# A minibinder against a TerB family protein

The surface we are covering consists of two short helical stretches and their neighbouring loops, a mix of hydrophobic side chains, serines, threonines and aspartates. It belongs to our target, a TerB family tellurite resistance protein from Coriobacteriia, possibly just one domain of it.

The target sequence: MLHRDYLVEQFLRFAEAIRLSWTKAKGEPADPLDAAELLEAAVGTATNIDGGTLLMLSPDSIASILQVTDTDPDVVEYLARTLLLESEYLVEGGEPARASLRREQAYAIANGYAIPLSDDKISEDEFEAFFARTANRAL

The starting 94-residue binder: HNFSSEEEFKDLRLIVILLIQHFKRLIERHIEEILKNDDDKELVERLISEFRGDIAVIKFLADALENTNDVDILKKIVEAAFEFIKSVRRRLRQ

Co-folded model of the target and the binder:
């Protein structure tokens, strides 16, 4: 039960941040950099690893540390999709170098876990389907 | 390779820091499980063995972080740590 409680909380923290990021990115005025910061905070609070330091790692290193620490595959998929979404916000916010790093981190993480990842996996419909699947598995 | 040598050293040190933090949190969880399951001798003995392994990894990594200033040596230490962690995981699953 302890492990399941942690997973549910991790999934809820990611889902909440992702939904709020949509609101920030589409608001008047739109604030894609604030949306990106929301997503980075979710990484910091939802992982068992210091997310601020985790996001400083090279793509290969972040993928390796997640595998070595035996991170739950659903948490890894949340992370990969979150970083890919953040990369789009960073492009919109005029920070293409950070966007490139986040995109490379997302794909390295997904490839390390054999998770299919593509740009269509970060649509609102795809995220909502993913939220529903992970909520059912955590119960 | 050479233009990223300083960045690679920084990256390797961050990996060590993150692994130390991970194993510290794992120790906390192992202690909680031992306290909750003190009547299950087989489980307690397994958790104590995992706890000792976690401490050994932390000591190894902390020593590397403090005493290694060479990127090539630190890289080998991190690779050895990954292999040790994988070996522990295999034994626990068998």
């Amino acid at each position: 039960m302890l492990h399941r409680d942690y997973l549910v909380e991790q999934f809820l923290r990611f889902a909440e941040a992702i939904r709020l990021s949509w609101t920030k990115a589409k608001g008047e005025p739109a604030d894609p950099l604030d949306a990106a910061e929301l997503l980075e905070a979710a990484v910091g609070t939802a992982t068992n690893i210091d997310g601020g330091t985790l996001l400083m790692l090279s793509p290969d290193s972040i993928a390796s540390i997640l595998q070595v620490t035996d991170t739950d595959p659903d948490v890894v998929e949340y992370l990969a999709r979150t970083l890919l979404l953040e990369s789009e916000y960073l492009v919109e916010g005029g920070e293409p170098a950070r966007a490139s790093l986040r995109r490379e981190q997302a794909y390295a993480i997904a490839n390390g876990y054999a998770i299919p990842l593509s740009d269509d996996k970060i649509s609102e419909d795809e995220f909502e389907a993913f939220f529903a699947r992970t909520a059912n598995r955590a119960l | 390779h050479n233009f990223s040598s300083e960045e690679e050293f920084k990256d390797l040190r961050l990996i060590v820091i993150l692994l130390i933090q991970h194993f510290k949190r794992l120790i906390e969880r192992h202690i909680e499980e031992i306290l909750k399951n003190d009547d299950d001798k087989e489980l307690v003995e397994r958790l104590i063995s995992e706890f000792r392994g976690d401490i050994a990894v932390i000591k190894f990594l902390a020593d590397a972080l403090e005493n290694t200033n060479d990127v090539d040596i630190l890289k080998k230490i991190v690779e050895a740590a990954f292999e040790f962690i994988k070996s522990v995981r295999r034994r626990l699953r068998q």

However plausible they look, all the structures and binding effects here are computed, not measured.

The binder meets the target with its first and third helices. We compare each candidate with the parent sequence, the best design so far, and all mutations are in the binder.

## 1. Candidate D11W/R25E

We begin with D11W/R25E, and the predicted effect is strongly negative. In the parent's first helix, Asp11 hydrogen-bonds to target Ser58 and Ser61, and Arg25 to the backbone of target Asn48. Tryptophan lacks the accepting carboxylate, and glutamate cannot donate as arginine does. No reliable complex emerges, and either mutation could be responsible.

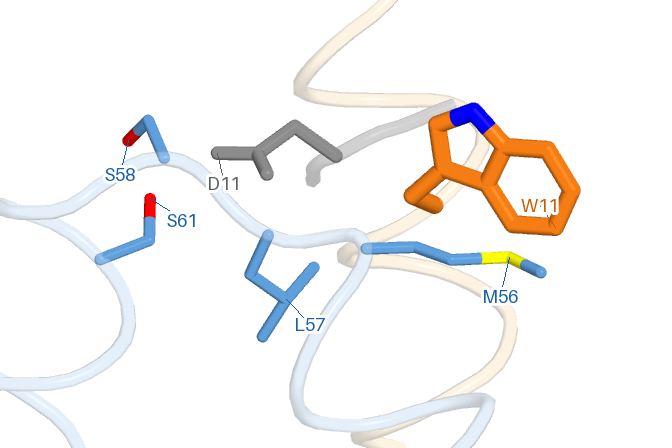
D11W near target Ser58 and Ser61, with the old side chain gray, the new one orange and target residues blue. In every panel, a dashed line is a polar contact in that particular model; the text follows the consensus of the predictions, so the two can differ.

## 2. Candidate Q21N/R25I

For Q21N/R25I, the predicted effect is neutral. Binder Gln21 only grazes target Asp50, and the shorter asparagine makes no lasting contact. Ile25 gives up the hydrogen bond to target Asn48, while binder Lys86 gains packing on target Val68. That bond seems dispensable here, but with no gain, the parent stays.

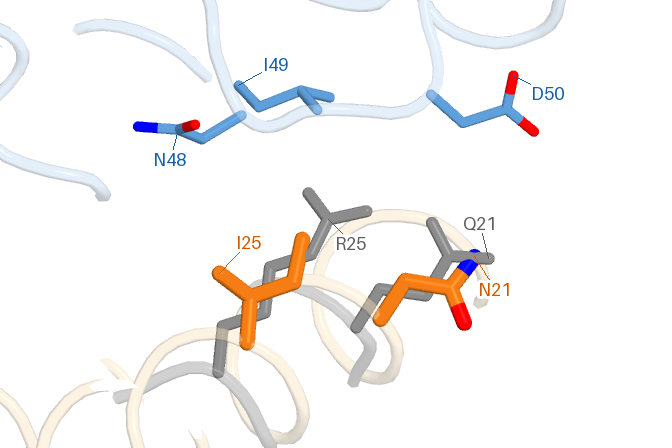
Q21N/R25I beside target Asn48, Ile49 and Asp50.

## 3. Candidate L18S/L19I

L18S/L19I has a strongly negative predicted effect. Binder Leu18 sits mid-interface against target Ile49, Asp50, Thr53, Leu54, Leu57 and Ile65, and Leu19 also touches Ile65. The candidate has no dependable binding mode. A small, polar serine probably leaves this largely hydrophobic patch unfilled, though Ile19 may contribute.

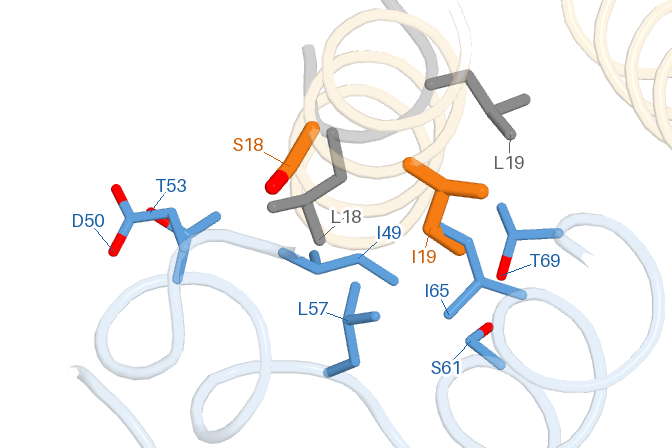
L18S/L19I overlaid on the parent pose, near target Ile49, Thr53, Leu57 and Ile65.

## 4. Candidate F82M/I85L

Moving to the third helix with F82M/I85L, we get a negative predicted effect. Binder Phe82 rests on target Ser64 and Val68, and Ile85 on Val68. Both replacements are hydrophobic, yet the placement becomes uncertain. Shape may matter here, perhaps that of the flat ring.

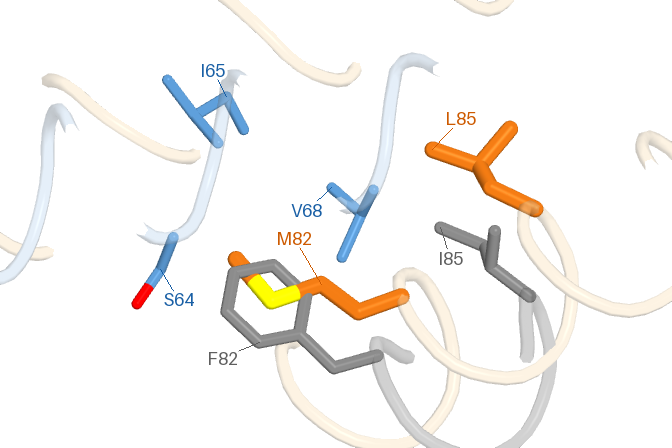
F82M/I85L by target Ser64, Ile65 and Val68.

## 5. Candidate D11N/L18W

The predicted effect of D11N/L18W is sharply negative, and no trustworthy complex forms. Asparagine keeps the size of binder Asp11 but removes the charge facing the target serines. Tryptophan may be too bulky for the space Leu18 fills. We cannot separate the two.

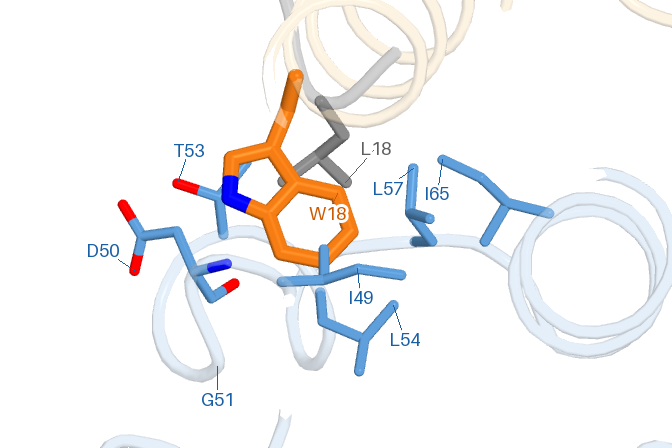
L18W overlaid on the parent pose, among target Ile49, Thr53, Leu54, Leu57 and Ile65.

## 6. Candidate L18Y/L19F

With L18Y/L19F, the predicted effect is heavily negative. Aromatic rings replace two binder leucines that share target Ile65, and the binder finds no convincing position. Crowding is a likely reason, this time with Asp11 intact.

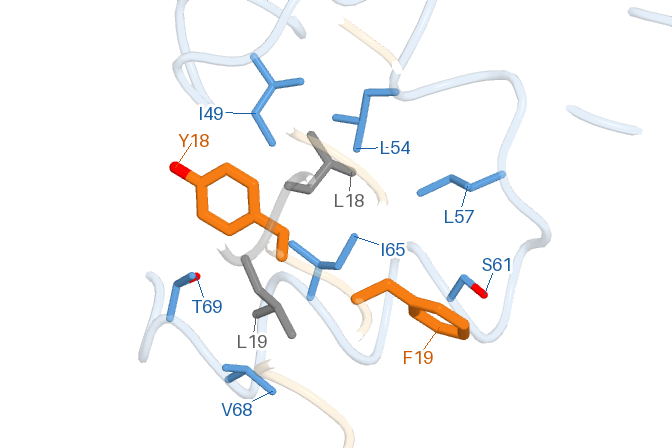
L18Y/L19F near target Ile49, Leu54, Leu57 and Ile65.

## 7. Candidate L18N/L19F

L18N/L19F also gives a strongly negative predicted effect, with no reliable placement. Asparagine is near leucine's size but would put a polar amide against hydrophobic target residues. Binder position 18 may need both leucine's shape and its chemistry, although Phe19 could account for this result.

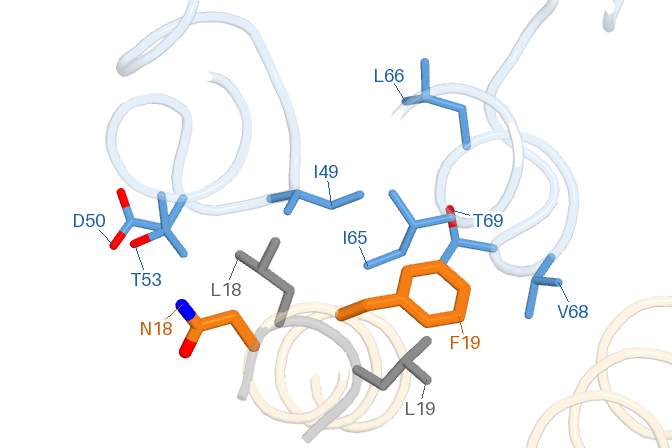
L18N/L19F overlaid on the parent pose, near target Ile49, Thr53 and Ile65.

## 8. Candidate F9L/H22F

Next comes F9L/H22F, whose predicted effect is positive. Binder position 9 has no steady target contact before or after. Phe22 packs on target Thr69 as histidine did, and binder Ile15 gains contact with target Ile65. A less polar ring plausibly suits this spot, but the gain belongs to the pair. This becomes the parent sequence.

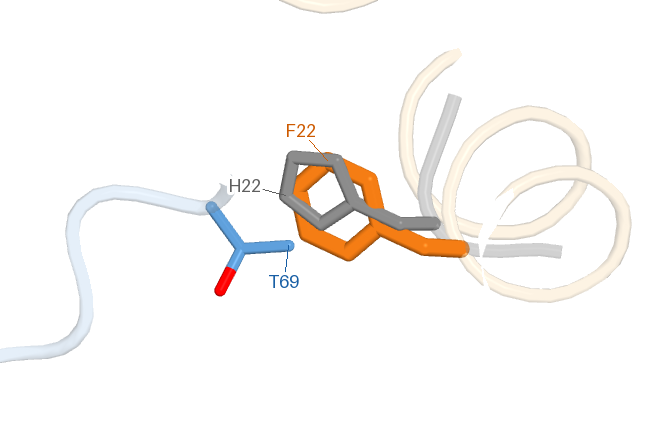
H22F beside target Thr69.

## 9. Candidate D11K/Q21Y

For D11K/Q21Y, we see a strongly negative predicted effect. Lysine reverses the charge at binder position 11 and cannot accept hydrogen bonds from target Ser58 and Ser61. Tyr21 adds bulk near target Asp50. Either could explain why no credible complex appears.

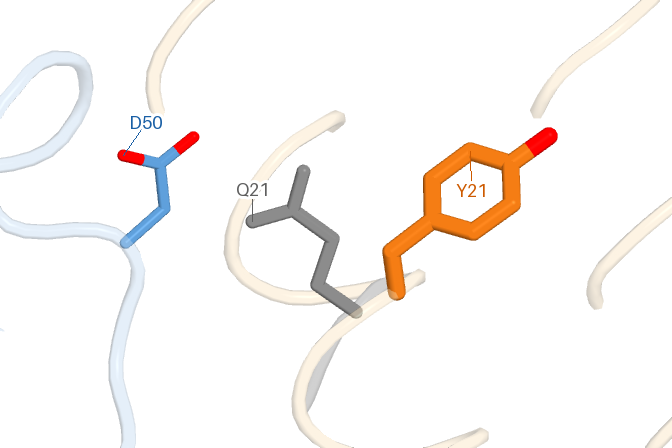
Q21Y overlaid on the parent pose, next to target Asp50.

## 10. Candidate Q21E/F82Y

Q21E/F82Y comes out neutral in its predicted effect. Binder Glu21 loses a marginal touch on target Asp50, and Ile15 slips off target Ile65. Tyr82 packs on target Val68 just as phenylalanine does, suggesting that the ring tolerates a hydroxyl. We keep the parent.

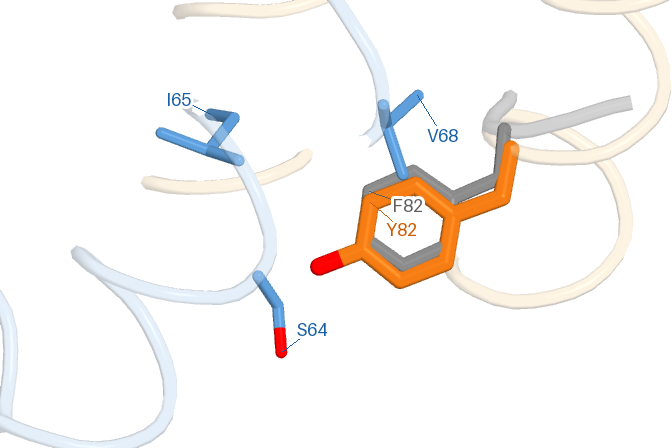
F82Y by target Ser64, Ile65 and Val68.

## 11. Candidate F3M/R93A

The predicted effect of F3M/R93A is strongly positive. In a binder loop, Met3 brushes target Ser58, where phenylalanine had no steady contact. At the end of the third helix, Ala93 drops arginine's faint contact with target Asp70.

Those small changes hardly explain the gain, but the whole binder also shifts. Its Ile17 now packs on target Thr53, and Gln21 packs on and hydrogen-bonds to target Asp50. Meanwhile, binder Ile15 leaves target Ile65 and Leu18 leaves target Leu57. The new seating may be what helps, and both mutations join the parent sequence.

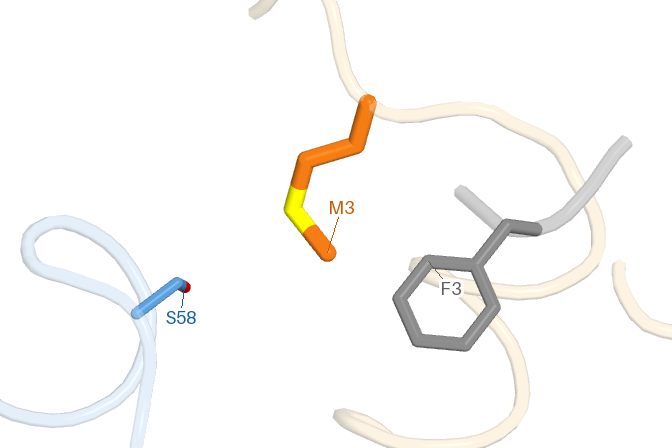
F3M near target Ser58, with the old binder overlaid on the new pose.

## 12. Candidate A81S/I85V

With A81S/I85V, the predicted effect is essentially nil. Binder position 81 stays clear of the target. Ile85 only skims target Val68 in this parent, and valine packs against it, so either branched side chain seems adequate. The parent is unchanged.

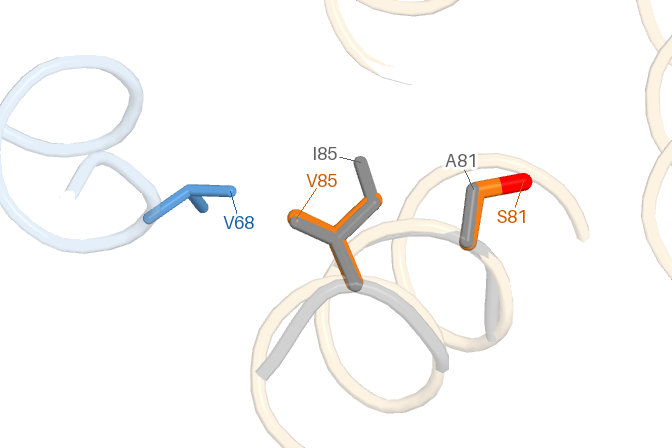
A81S/I85V near target Val68.

## 13. Candidate R25K/A64I

R25K/A64I produces a strongly negative predicted effect. Binder Lys25 loses the hydrogen bond to target Asn48. Binder Leu18 regains target Leu57, but Ile17 and Gln21 lose their new contacts. Since an earlier parent tolerated isoleucine at 25, the lost bond may not be the whole story. Binder Ile64, in the second helix and away from the target, might disturb the binder's own packing.

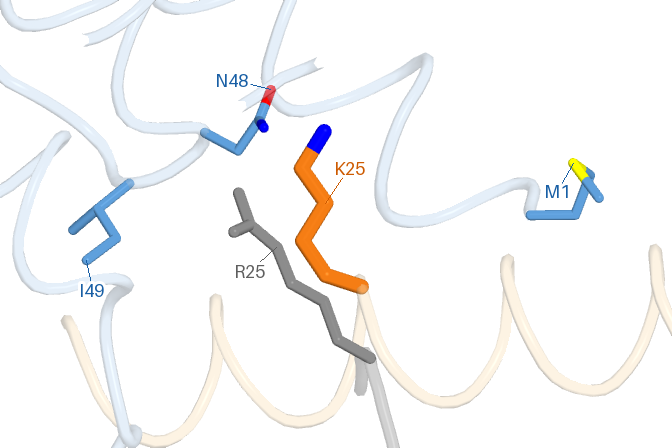
R25K beside target Met1, Asn48 and Ile49.

## 14. Candidate A80Q/F82K

For A80Q/F82K, the predicted effect is steeply negative. Binder position 80 makes no steady target contact either way. Phe82 now covers target Ser64, Ile65 and Val68, whereas lysine hydrogen-bonds to Ser64 and keeps Val68 but loses Ile65. Binder Ile17, Gln21 and Phe22 also lose packing, though Leu18 regains target Leu57. The added hydrogen bond appears a poor trade for the ring.

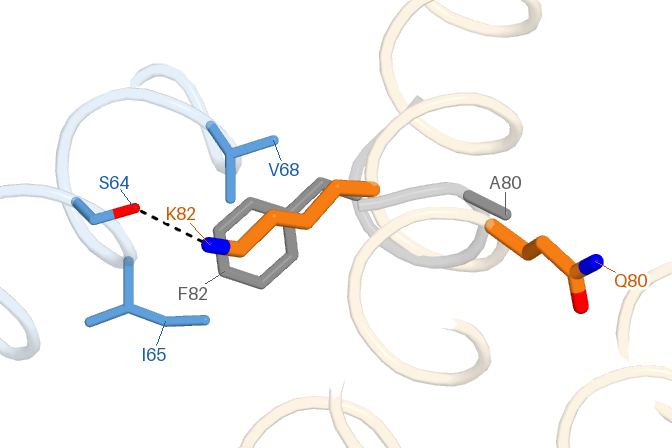
A80Q/F82K near target Ser64, Ile65 and Val68.

## 15. Candidate E6A/F82K

E6A/F82K likewise has a strongly negative predicted effect, here without a dependable complex. Binder Glu6 has no steady target contact to lose. Two different pairings now point toward Lys82, whose charge probably sits badly beside target Ile65 and Val68.

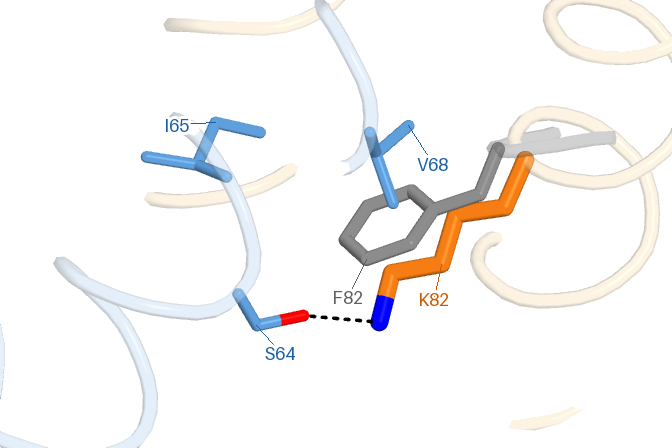
F82K by target Ser64, Ile65 and Val68.

## 16. Candidate Q21S/F22T

Q21S/F22T takes the predicted effect in a negative direction. Binder Ser21 no longer reaches target Asp50. Phe22 spans target Ile49, Ile65, Val68 and Thr69 in this parent, while threonine just grazes the last two. Both side chains seem too short, and a hydrogen bond gained from binder Arg89 to the backbone of target Gln67 does not compensate.

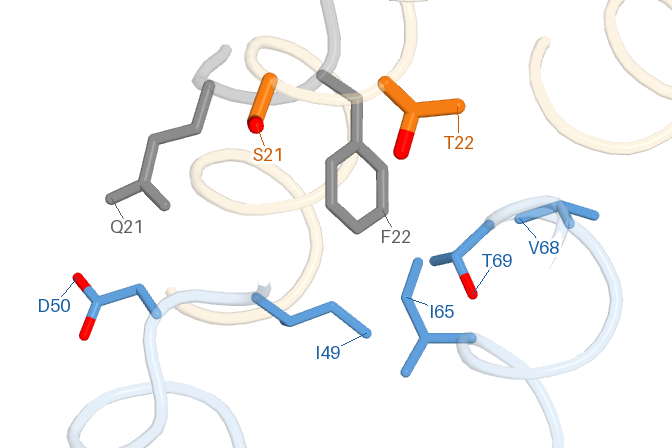
Q21S/F22T among target Ile49, Asp50, Ile65, Val68 and Thr69.

## 17. Candidate D11L/Q21H

With D11L/Q21H, the predicted effect is severely negative and the placement unreliable. Binder Leu11 cannot hydrogen-bond to the target serines, and His21 may not reproduce glutamine's bond to target Asp50. Every replacement of Asp11 has fared badly, which suggests its carboxylate matters, though each came with a second mutation.

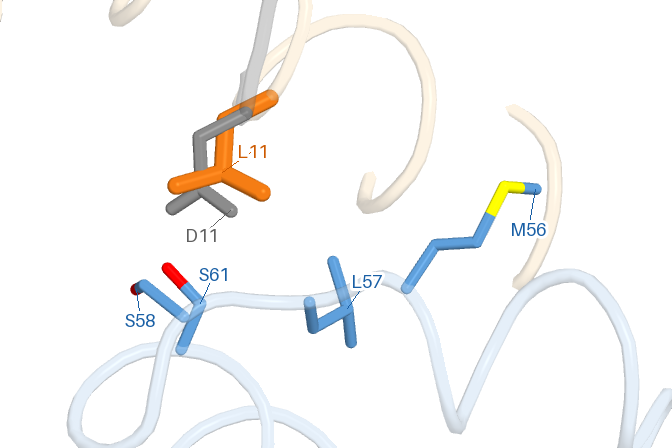
D11L overlaid on the parent pose, near target Ser58 and Ser61.

## 18. Candidate L14A/I15T

The predicted effect is negative for L14A/I15T. Binder Leu14 packs on target Thr53, Met56 and Leu57, while alanine loses Met56 and scarcely reaches the others. Thr15 contacts target Ile65 instead of Ser61, and binder Gln21 loses its packing on target Asp50. Reduced hydrophobic coverage is a reasonable explanation.

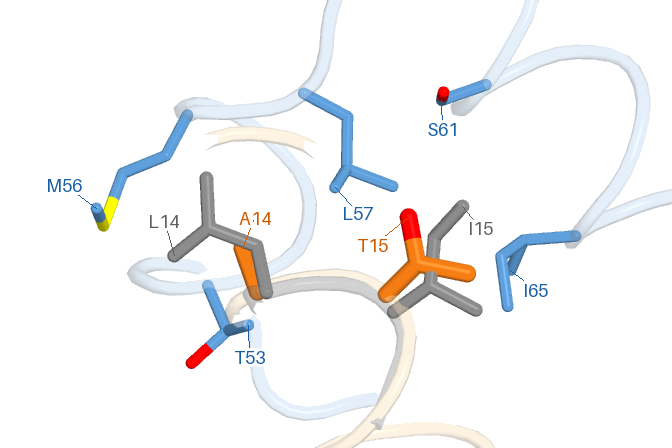
L14A/I15T by target Thr53, Met56, Leu57, Ser61 and Ile65.

## 19. Candidate L14V/L18W

L14V/L18W yields a strongly negative predicted effect, with no convincing complex. Valine shortens the binder's reach toward target Met56, and tryptophan probably crowds the site between target Thr53, Leu54 and Ile65. Shrinking one side chain does not appear to make room for enlarging the other.

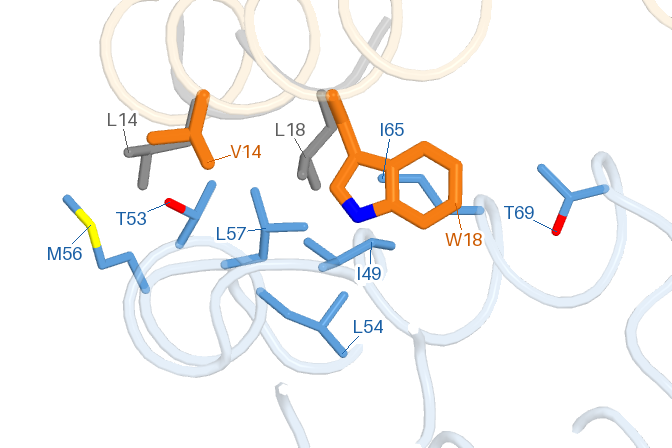
L14V/L18W among target Thr53, Leu54, Met56, Leu57 and Ile65.

## What this target wants

The best design is candidate 11, carrying F3M/F9L/H22F/R93A. Its modelled interface is confident, and its predicted binding is far better than the starting binder's.

The final sequence: HNMSSEEELKDLRLIVILLIQFFKRLIERHIEEILKNDDDKELVERLISEFRGDIAVIKFLADALENTNDVDILKKIVEAAFEFIKSVRRRLAQ

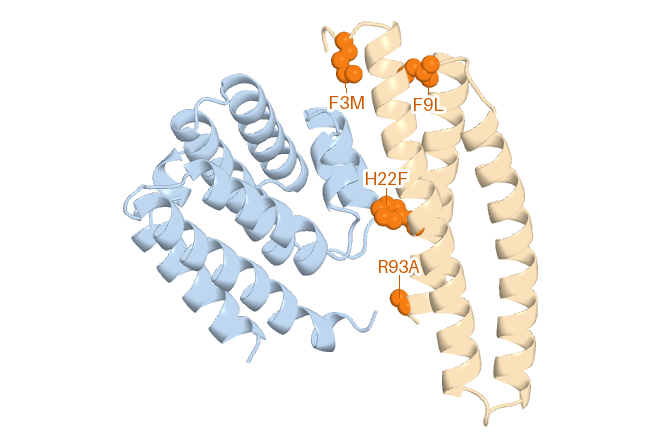
The final complex, with the target pale blue, the binder pale orange and side chains that differ from the start as orange spheres.

The predictions favor a hydrophobic core along the binder's first helix: leucines at 14, 18 and 19 and isoleucines at 15 and 17, covering the target from Thr53 to Ile65. They also favor aromatic rings at binder positions 22 and 82, over target Ile65 and Val68, with phenylalanine at both in the best design and tyrosine tolerated at 82 in an earlier parent.

Around that core, the favored design has polar partners for polar target groups. Binder Asp11 meets target Ser58 and Ser61, Gln21 meets Asp50, Arg25 meets the Asn48 backbone, and Arg89 forms a salt bridge with Asp70. Of these, Asp11 looks especially worth keeping, while positions 21 and 25 tolerated some change before the binder shifted. Met3 and Ala93 are worth retaining together, although they contribute little direct contact.

The predictions argue against replacing binder Asp11, putting aromatic or polar residues at 18, shrinking 14 or 22, and placing lysine at 82. Because every candidate changes two residues, each of these single-position preferences remains an inference.